Designing a minibinder against a Cro/Cl family transcriptional regulator

Our target is a Cro/Cl family transcriptional regulator from Burkholderiaceae: MEKNLSYDALIRAIEICRTQALLAAACGKKQPHVQKWLNSPKGVPGEYCPLIEAATGGLVTCEELRPDLARNWAILRSSAEKSHATPEFAGA

We start from this minibinder: MSDDDRRRRRREDRERLYRRLRRLEKEFERKGGPESSEERRSVFRWAKSLIRALIRSLEGERDPAQFRVAALWAAMLANFLRAND

The two are predicted to dock like this:
């Protein structure tokens, strides 16, 4: 099929990060992986959505990248609201 | 606190987070085994894949932003595991 469910969100994420290579680096990957996600029938693998969201400063969200996982995102987000990120990370 | 103390603390924190993620990975693998329902297996497989991606991000670039992302999602995954035990 021509467009997958992540395509438009992933294009916006690439634009925000400036290049496919920079977005890929934020995910611990290389540029060809991002091109593969654009062409994949399943879109962006769910495991990379949080890294893409963070790379865009929250402008492109997990919910936009993989809306089919909306319940999973909602559960994880409610857990974050109850369990604030640890202050143990020094230097932030 | 000296710069050396800060660097050592960051390394220790990263190692602690890495071990926590490895432990979470094993728990998701164990609890999502073949005797689980298909829905549970699918969700736990997805969560395990997310954990592996977070581990990979910590093993690669030593970017403080990636550490913060991994720490946040590790906490959420731990809560998810507890709620779905």
């Amino acid at each position: 099929m021509e467009k997958n469910l992540s395509y438009d969100a992933l294009i916006r994420a690439i634009e925000i990060c400036r290049t496919q290579a920079l977005l890929a680096a934020a995910c611990g990957k290389k540029q060809p992986h991002v091109q593969k996600w654009l062409n994949s029938p399943k879109g962006v693998p769910g495991e990379y959505c949080p890294l893409i969201e963070a790379a865009t400063g929250g402008l492109v969200t997990c919910e936009e990248l993989r809306p089919d996982l909306a319940r999973n995102w909602a559960i994880l987000r409610s857990s974050a609201e109850k369990s604030h990120a640890t202050p143990e990370f020094a230097g932030a | 606190m000296s710069d050396d103390d800060r660097r050592r603390r960051r390394r220790e924190d990263r190692e602690r987070l890495y071990r926590r993620l490895r432990r979470l990975e094993k728990e998701f693998e164990r609890k999502g085994g073949p005797e689980s329902s298909e829905e549970r297996r699918s969700v736990f497989r997805w969560a395990k894949s997310l954990i592996r991606a977070l581990i990979r991000s910590l093993e690669g670039e030593r970017d403080p932003a990636q550490f913060r992302v991994a720490a946040l999602w590790a906490a959420m995954l731990a809560n998810f595991l507890r709620a779905n035990d």

Nothing here is measured: every structure and every effect on binding is a computed prediction.

We begin with R10G, in the binder's first helix, where the arginine has no lasting contact with the target. This variant is predicted to match the starting design in binding. Glycine makes no contact either, and the starting design remains our incumbent, the best so far.

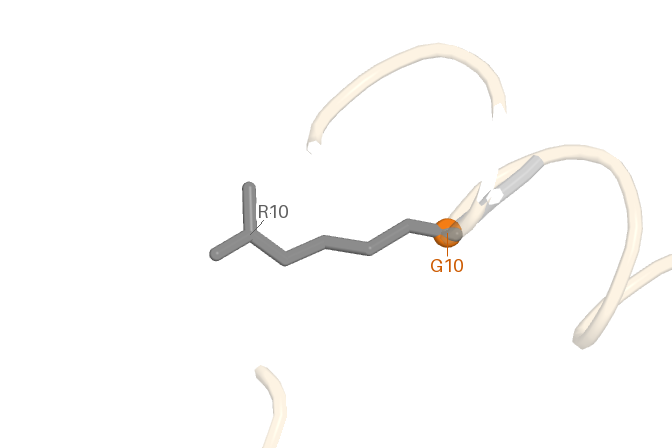
R10G, with the old binder overlaid on the new pose; old side chains are gray, new ones orange, and target residues, when near enough to draw, blue. In every panel, a dashed line is a polar contact in that particular model; the discussion ignores those that don't recur across predictions.

Next come V43L in helix two and N79G in helix three. V43 grazes target N72, and N79 rests against target S79. By the model's reckoning, this is a stronger binder. The pose shifts, with leucine settling against N72 and glycine only brushing S79. Leucine's longer reach may help, though we cannot separate the changes. Both carry forward.

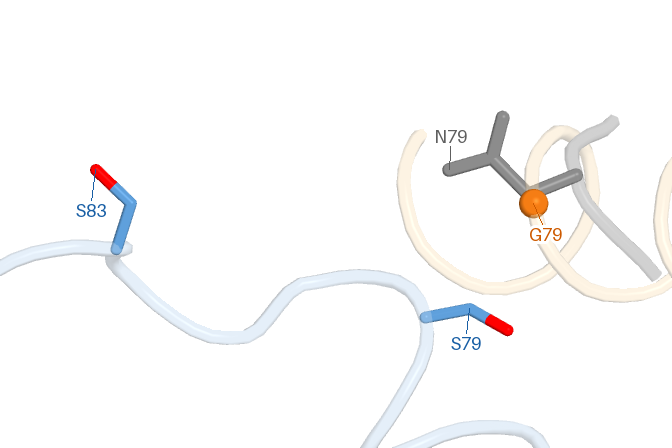
N79G beside target S79 and S83.

Now take L43A and L50W, in helix two. L43 lies against target N72, and L50 against target E47 and P50. The prediction is a large regression from the incumbent. No reliable pose emerges, so we can only suspect that alanine gives up useful packing, that tryptophan crowds its neighbors, or both. We keep neither.

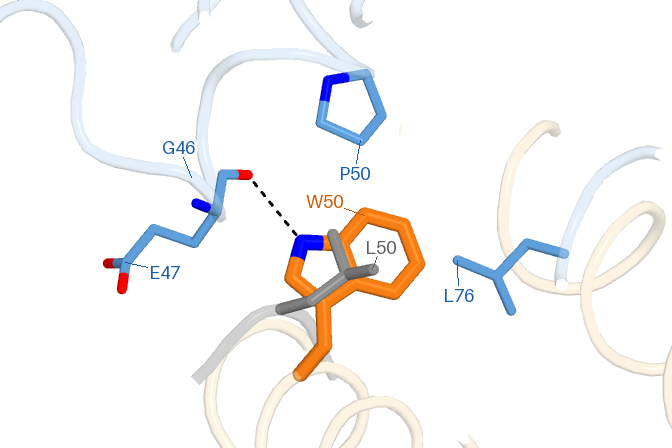
L50W among target G46, E47, P50 and L76.

F80N replaces a helix-three ring that covers target I75 and L76. What this does to predicted binding is reduce it sharply, so F80 stays. The model cannot place the variant with confidence. A small polar amide is probably a poor substitute for phenylalanine against those hydrophobic side chains.

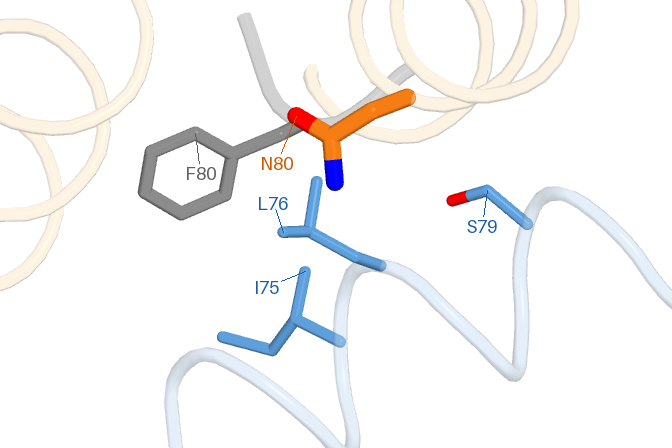
F80N with target I75, L76 and S79.

On the same helix, L77M changes a leucine that just skims target L76. Here's the deal: it is expected to bind worse, and we drop it. Methionine skims the same residue, so the contacts do not explain the loss.

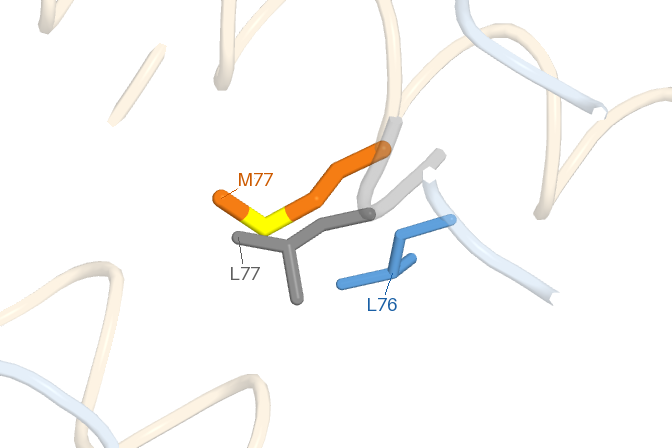
L77M next to target L76.

The next round pairs L50E with Q66L. L50 sits on target E47 and P50, while Q66, in helix three, hydrogen-bonds to the backbone of target A26. This binder is predicted to underperform the incumbent badly and is set aside. There is no trustworthy pose. Glutamate could be repelled by E47, and leucine's side chain cannot make the hydrogen bond; either might contribute.

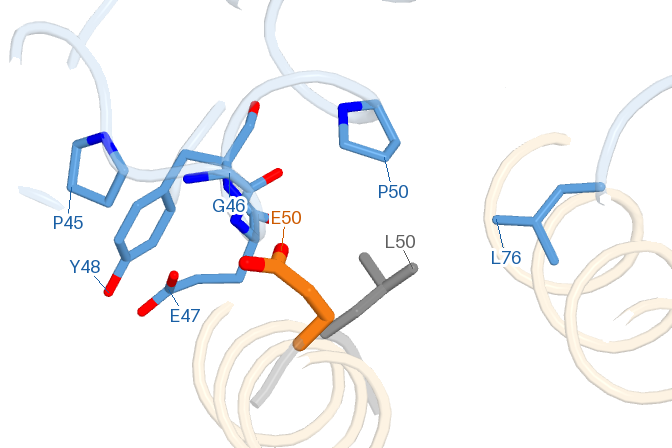
L50E overlaid on the earlier design's pose, near target G46, E47, Y48 and P50.

Consider A53S with F80Y. A53, in helix two, nestles against target E47 and Y48, and F80 against target I75 and L76. The model rates this a far weaker binder, so the incumbent stands. In a shifted pose, serine hydrogen-bonds to the backbone of E47 but leaves Y48, and tyrosine holds only I75. Added hydroxyls may suit these packing sites poorly, although we cannot apportion the blame.

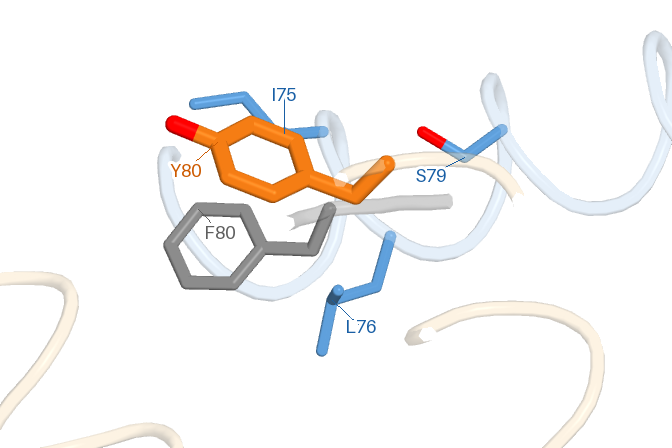
F80Y with target I75, L76 and S79.

Q66L returns, now with W73L. Q66 bonds to the backbone of target A26, and the binder's W73, in helix three, reaches target P50, C62, W73, L76 and R77. The computed result is a step backward, and both changes are discarded. The binder shifts, putting L66 on target L51 and L73 on target P50 and F89. Binder M76 picks up target P87 and F89, but binder S49 and F80 lose target E47 and L76, respectively. Leucine plausibly cannot fill the space of the broad indole, though the missing hydrogen bond may also matter.

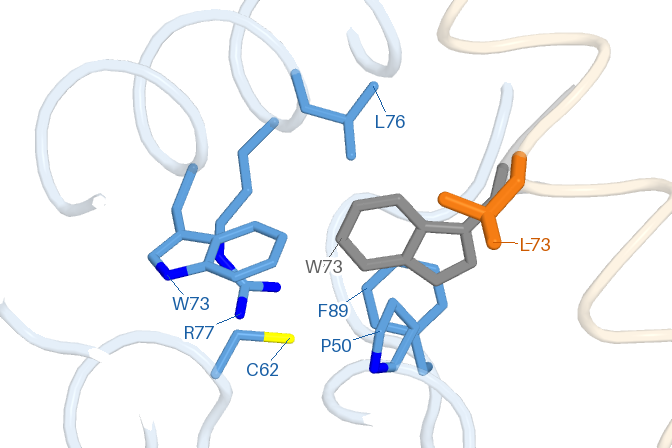
W73L among target P50, C62, W73, L76, R77 and F89.

W46L changes the helix-two tryptophan, which lies against target L69, N72, W73 and L76. Its effect on predicted binding is to improve it greatly. Leucine fits against target G46, N72 and W73. Nearby, binder E39 gains a salt bridge to target R71, binder S42 a hydrogen bond to target N72, and binder L43 a contact with target L76, which binder F80 gives up. The smaller side chain probably lets helix two seat more snugly. This becomes the incumbent.

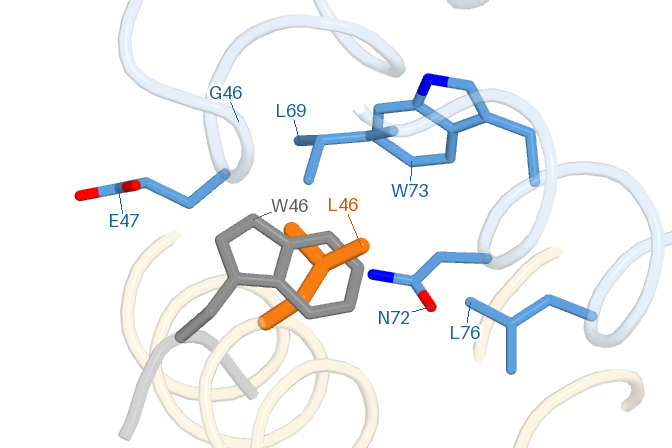
W46L among target G46, L69, N72, W73 and L76.

Then we have L50F and V69F. L50 touches target E47 and P50; V69, in helix three, touches target P50 and A54. The upshot is weaker predicted binding, and neither is kept. F50 retains its partners and F69 adds target L51 and G91, but the pose moves. Among other rearrangements, binder L54 loses target L51, and binder W73 trades target P50 for F89. The extra bulk may disturb an already close fit.

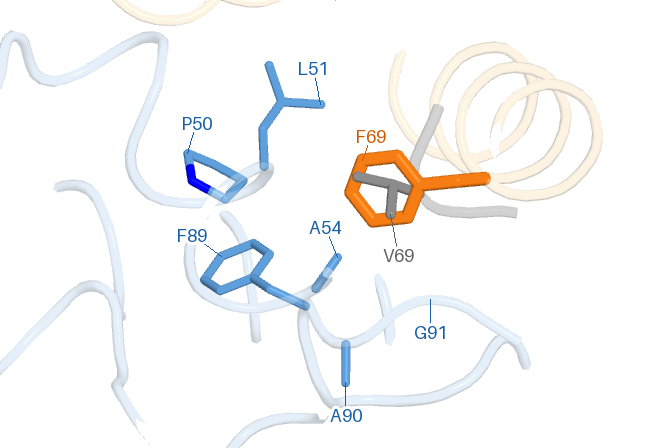
V69F near target P50, L51, A54 and G91.

Now come S57A, in helix two, and M76R, in helix three. S57 brushes target L51, and M76 lies along target L76, R77 and A80. This binder roughly matches the incumbent in modelled binding and does not replace it. Alanine still brushes L51, while arginine meets target L76, R77 and S79. Its long aliphatic stem may preserve enough packing to offset the like charge of R77.

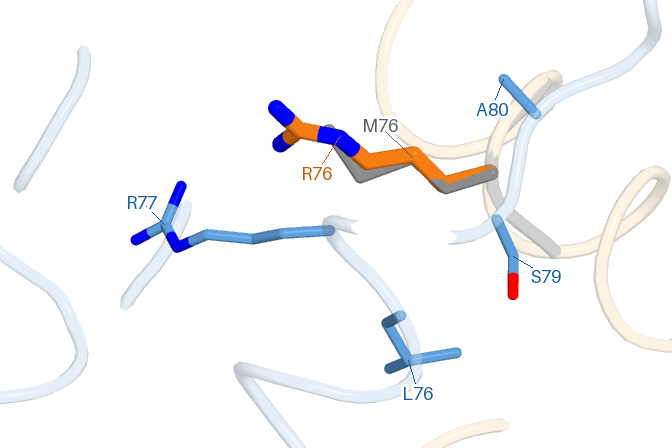
M76R with target L76, R77, S79 and A80.

S57A appears again, with E12R in helix one. S57 has its light touch on target L51, and E12 has no regular partner. By the model's estimate, this is about as good a binder as the incumbent, which stays. Alanine now presses on L51 and binder Q66 gains a bond to the backbone of target A25, while binder F67 loses target F89. These small differences may cancel.

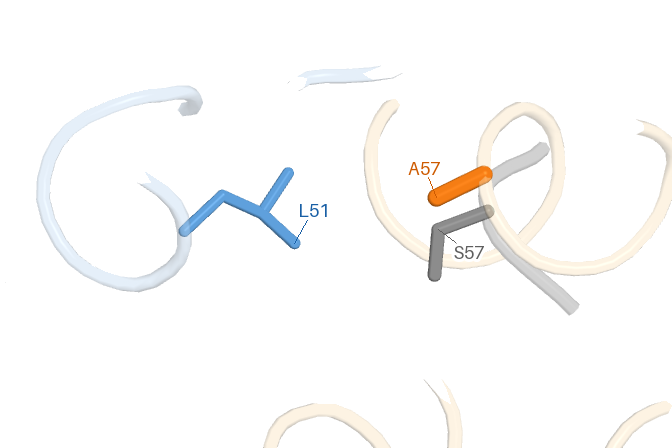
S57A beside target L51.

Next are D13L, in helix one, and A47M, in helix two. D13 leans on target F89; A47 has no consistent contact. The prediction is a regression, so we keep neither. Leucine moves to target A92. Methionine reaches target L76, but binder L43 and M76 both lose that residue, and binder W73 loses target R77. Methionine may be competing for occupied space, though D13L could share the responsibility.

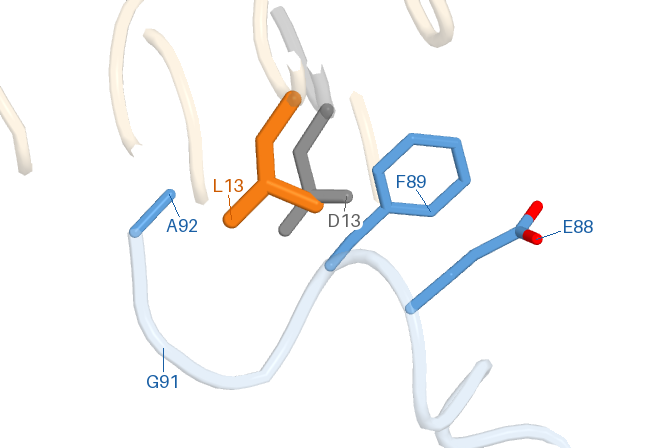
D13L near target E88, F89, G91 and A92.

Here is E12R alone, at a position without a stable target contact. What it does to predicted binding is essentially nothing, and E12 stays. Arginine finds no partner either, which is probably why the charge reversal is tolerated.

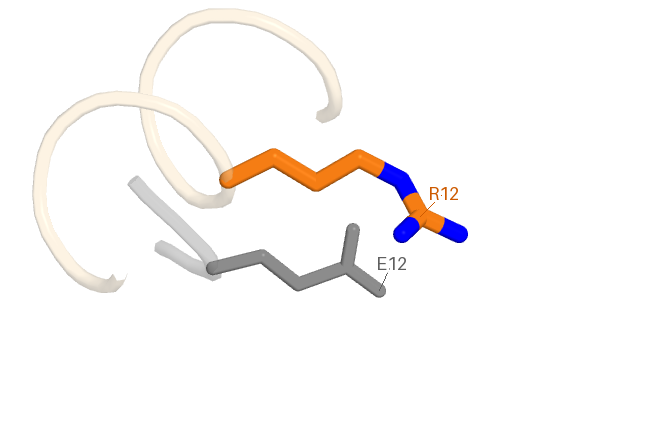
E12R, with no target residue close enough to draw.

M76R also gets its own round, replacing the methionine on target L76, R77 and A80. The story here is about the same predicted binding, so methionine remains. Arginine keeps L76 and R77 despite the latter's positive charge, again suggesting that a long side chain can supply the packing.

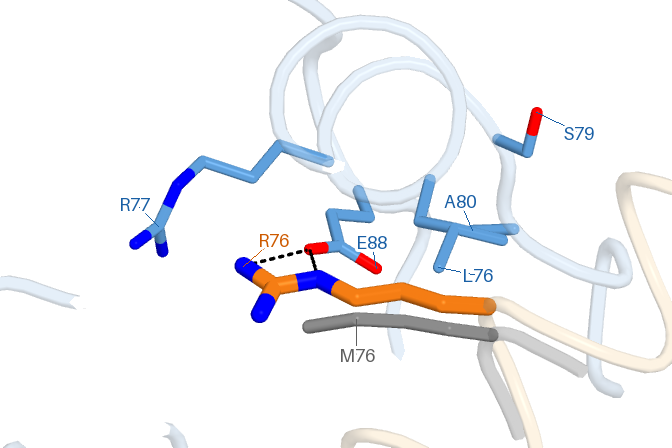
M76R near target L76, R77, S79, A80 and E88.

S49A trims a helix-two serine that rests on target E47. This binder is predicted to perform about level with the incumbent and is not adopted. Alanine makes the same contact, so the hydroxyl appears dispensable.

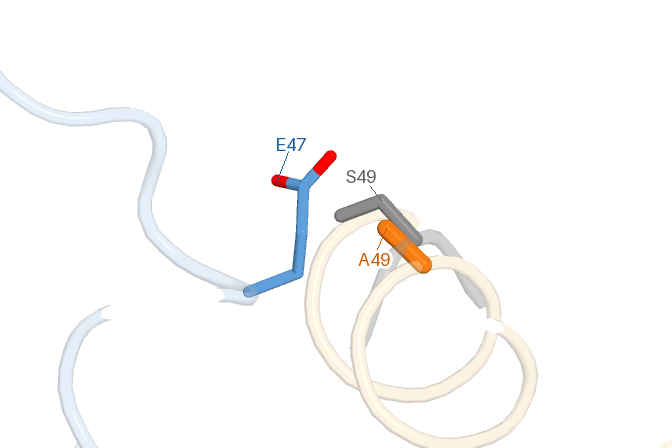
S49A beside target E47.

Q66N shortens the side chain that bonds to the backbone of target A26. The model reckons it about as good a binder as the incumbent, which holds its place. Asparagine only grazes target A26 and L51, while binder S57 gains contact with that leucine. The hydrogen bond seems not to be essential.

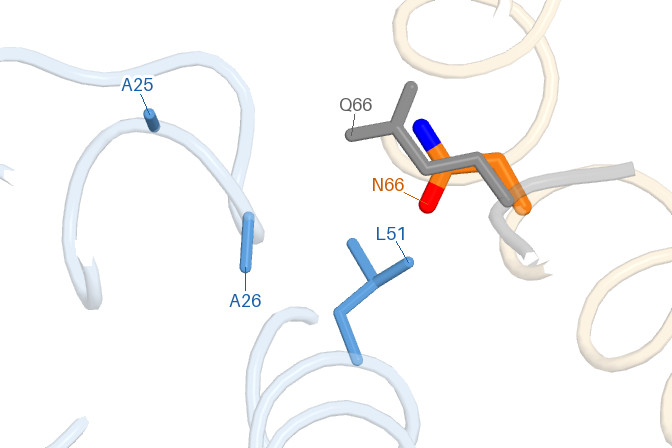
Q66N with target A25, A26 and L51.

The best design overall carries V43L, W46L and N79G, and is predicted to bind far better than the start: MSDDDRRRRRREDRERLYRRLRRLEKEFERKGGPESSEERRSLFRLAKSLIRALIRSLEGERDPAQFRVAALWAAMLAGFLRAND

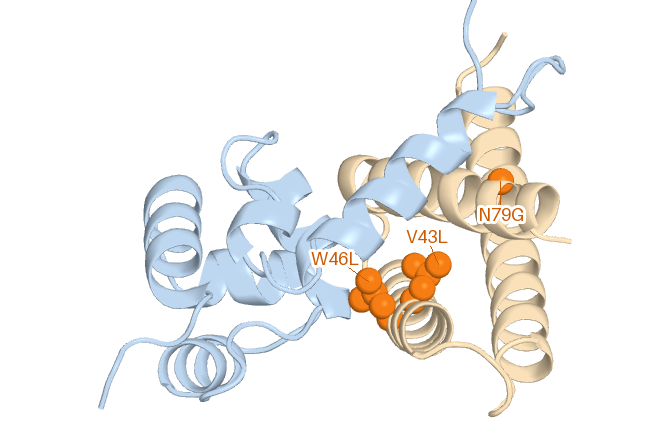
The whole final complex, with the target pale blue, the binder pale orange, and side chains that differ from the start as orange spheres.

So what does this target want? The predictions favor medium-sized hydrophobic side chains along binder helix two. The clearest case is leucine over tryptophan at 46, against target G46, N72 and W73. The favored design also has L43 on target N72 and L76, L50 on target E47 and P50, and the small A53 on target E47 and Y48, though none of these was varied alone. Binder E39 and S42 add polar links to target R71 and N72.

On helix three, the predictions favor phenylalanine at 80, against target I75, and leucine at 77. With less certainty, they favor tryptophan at 73, spanning the target from P50 to R77. Binder positions 10, 12, 49, 57, 66 and 76 each tolerate a substitution. They argue against a polar side chain at 80 and, judging from paired changes, against negative charge at 50 or extra bulk at 47, 50 and 69.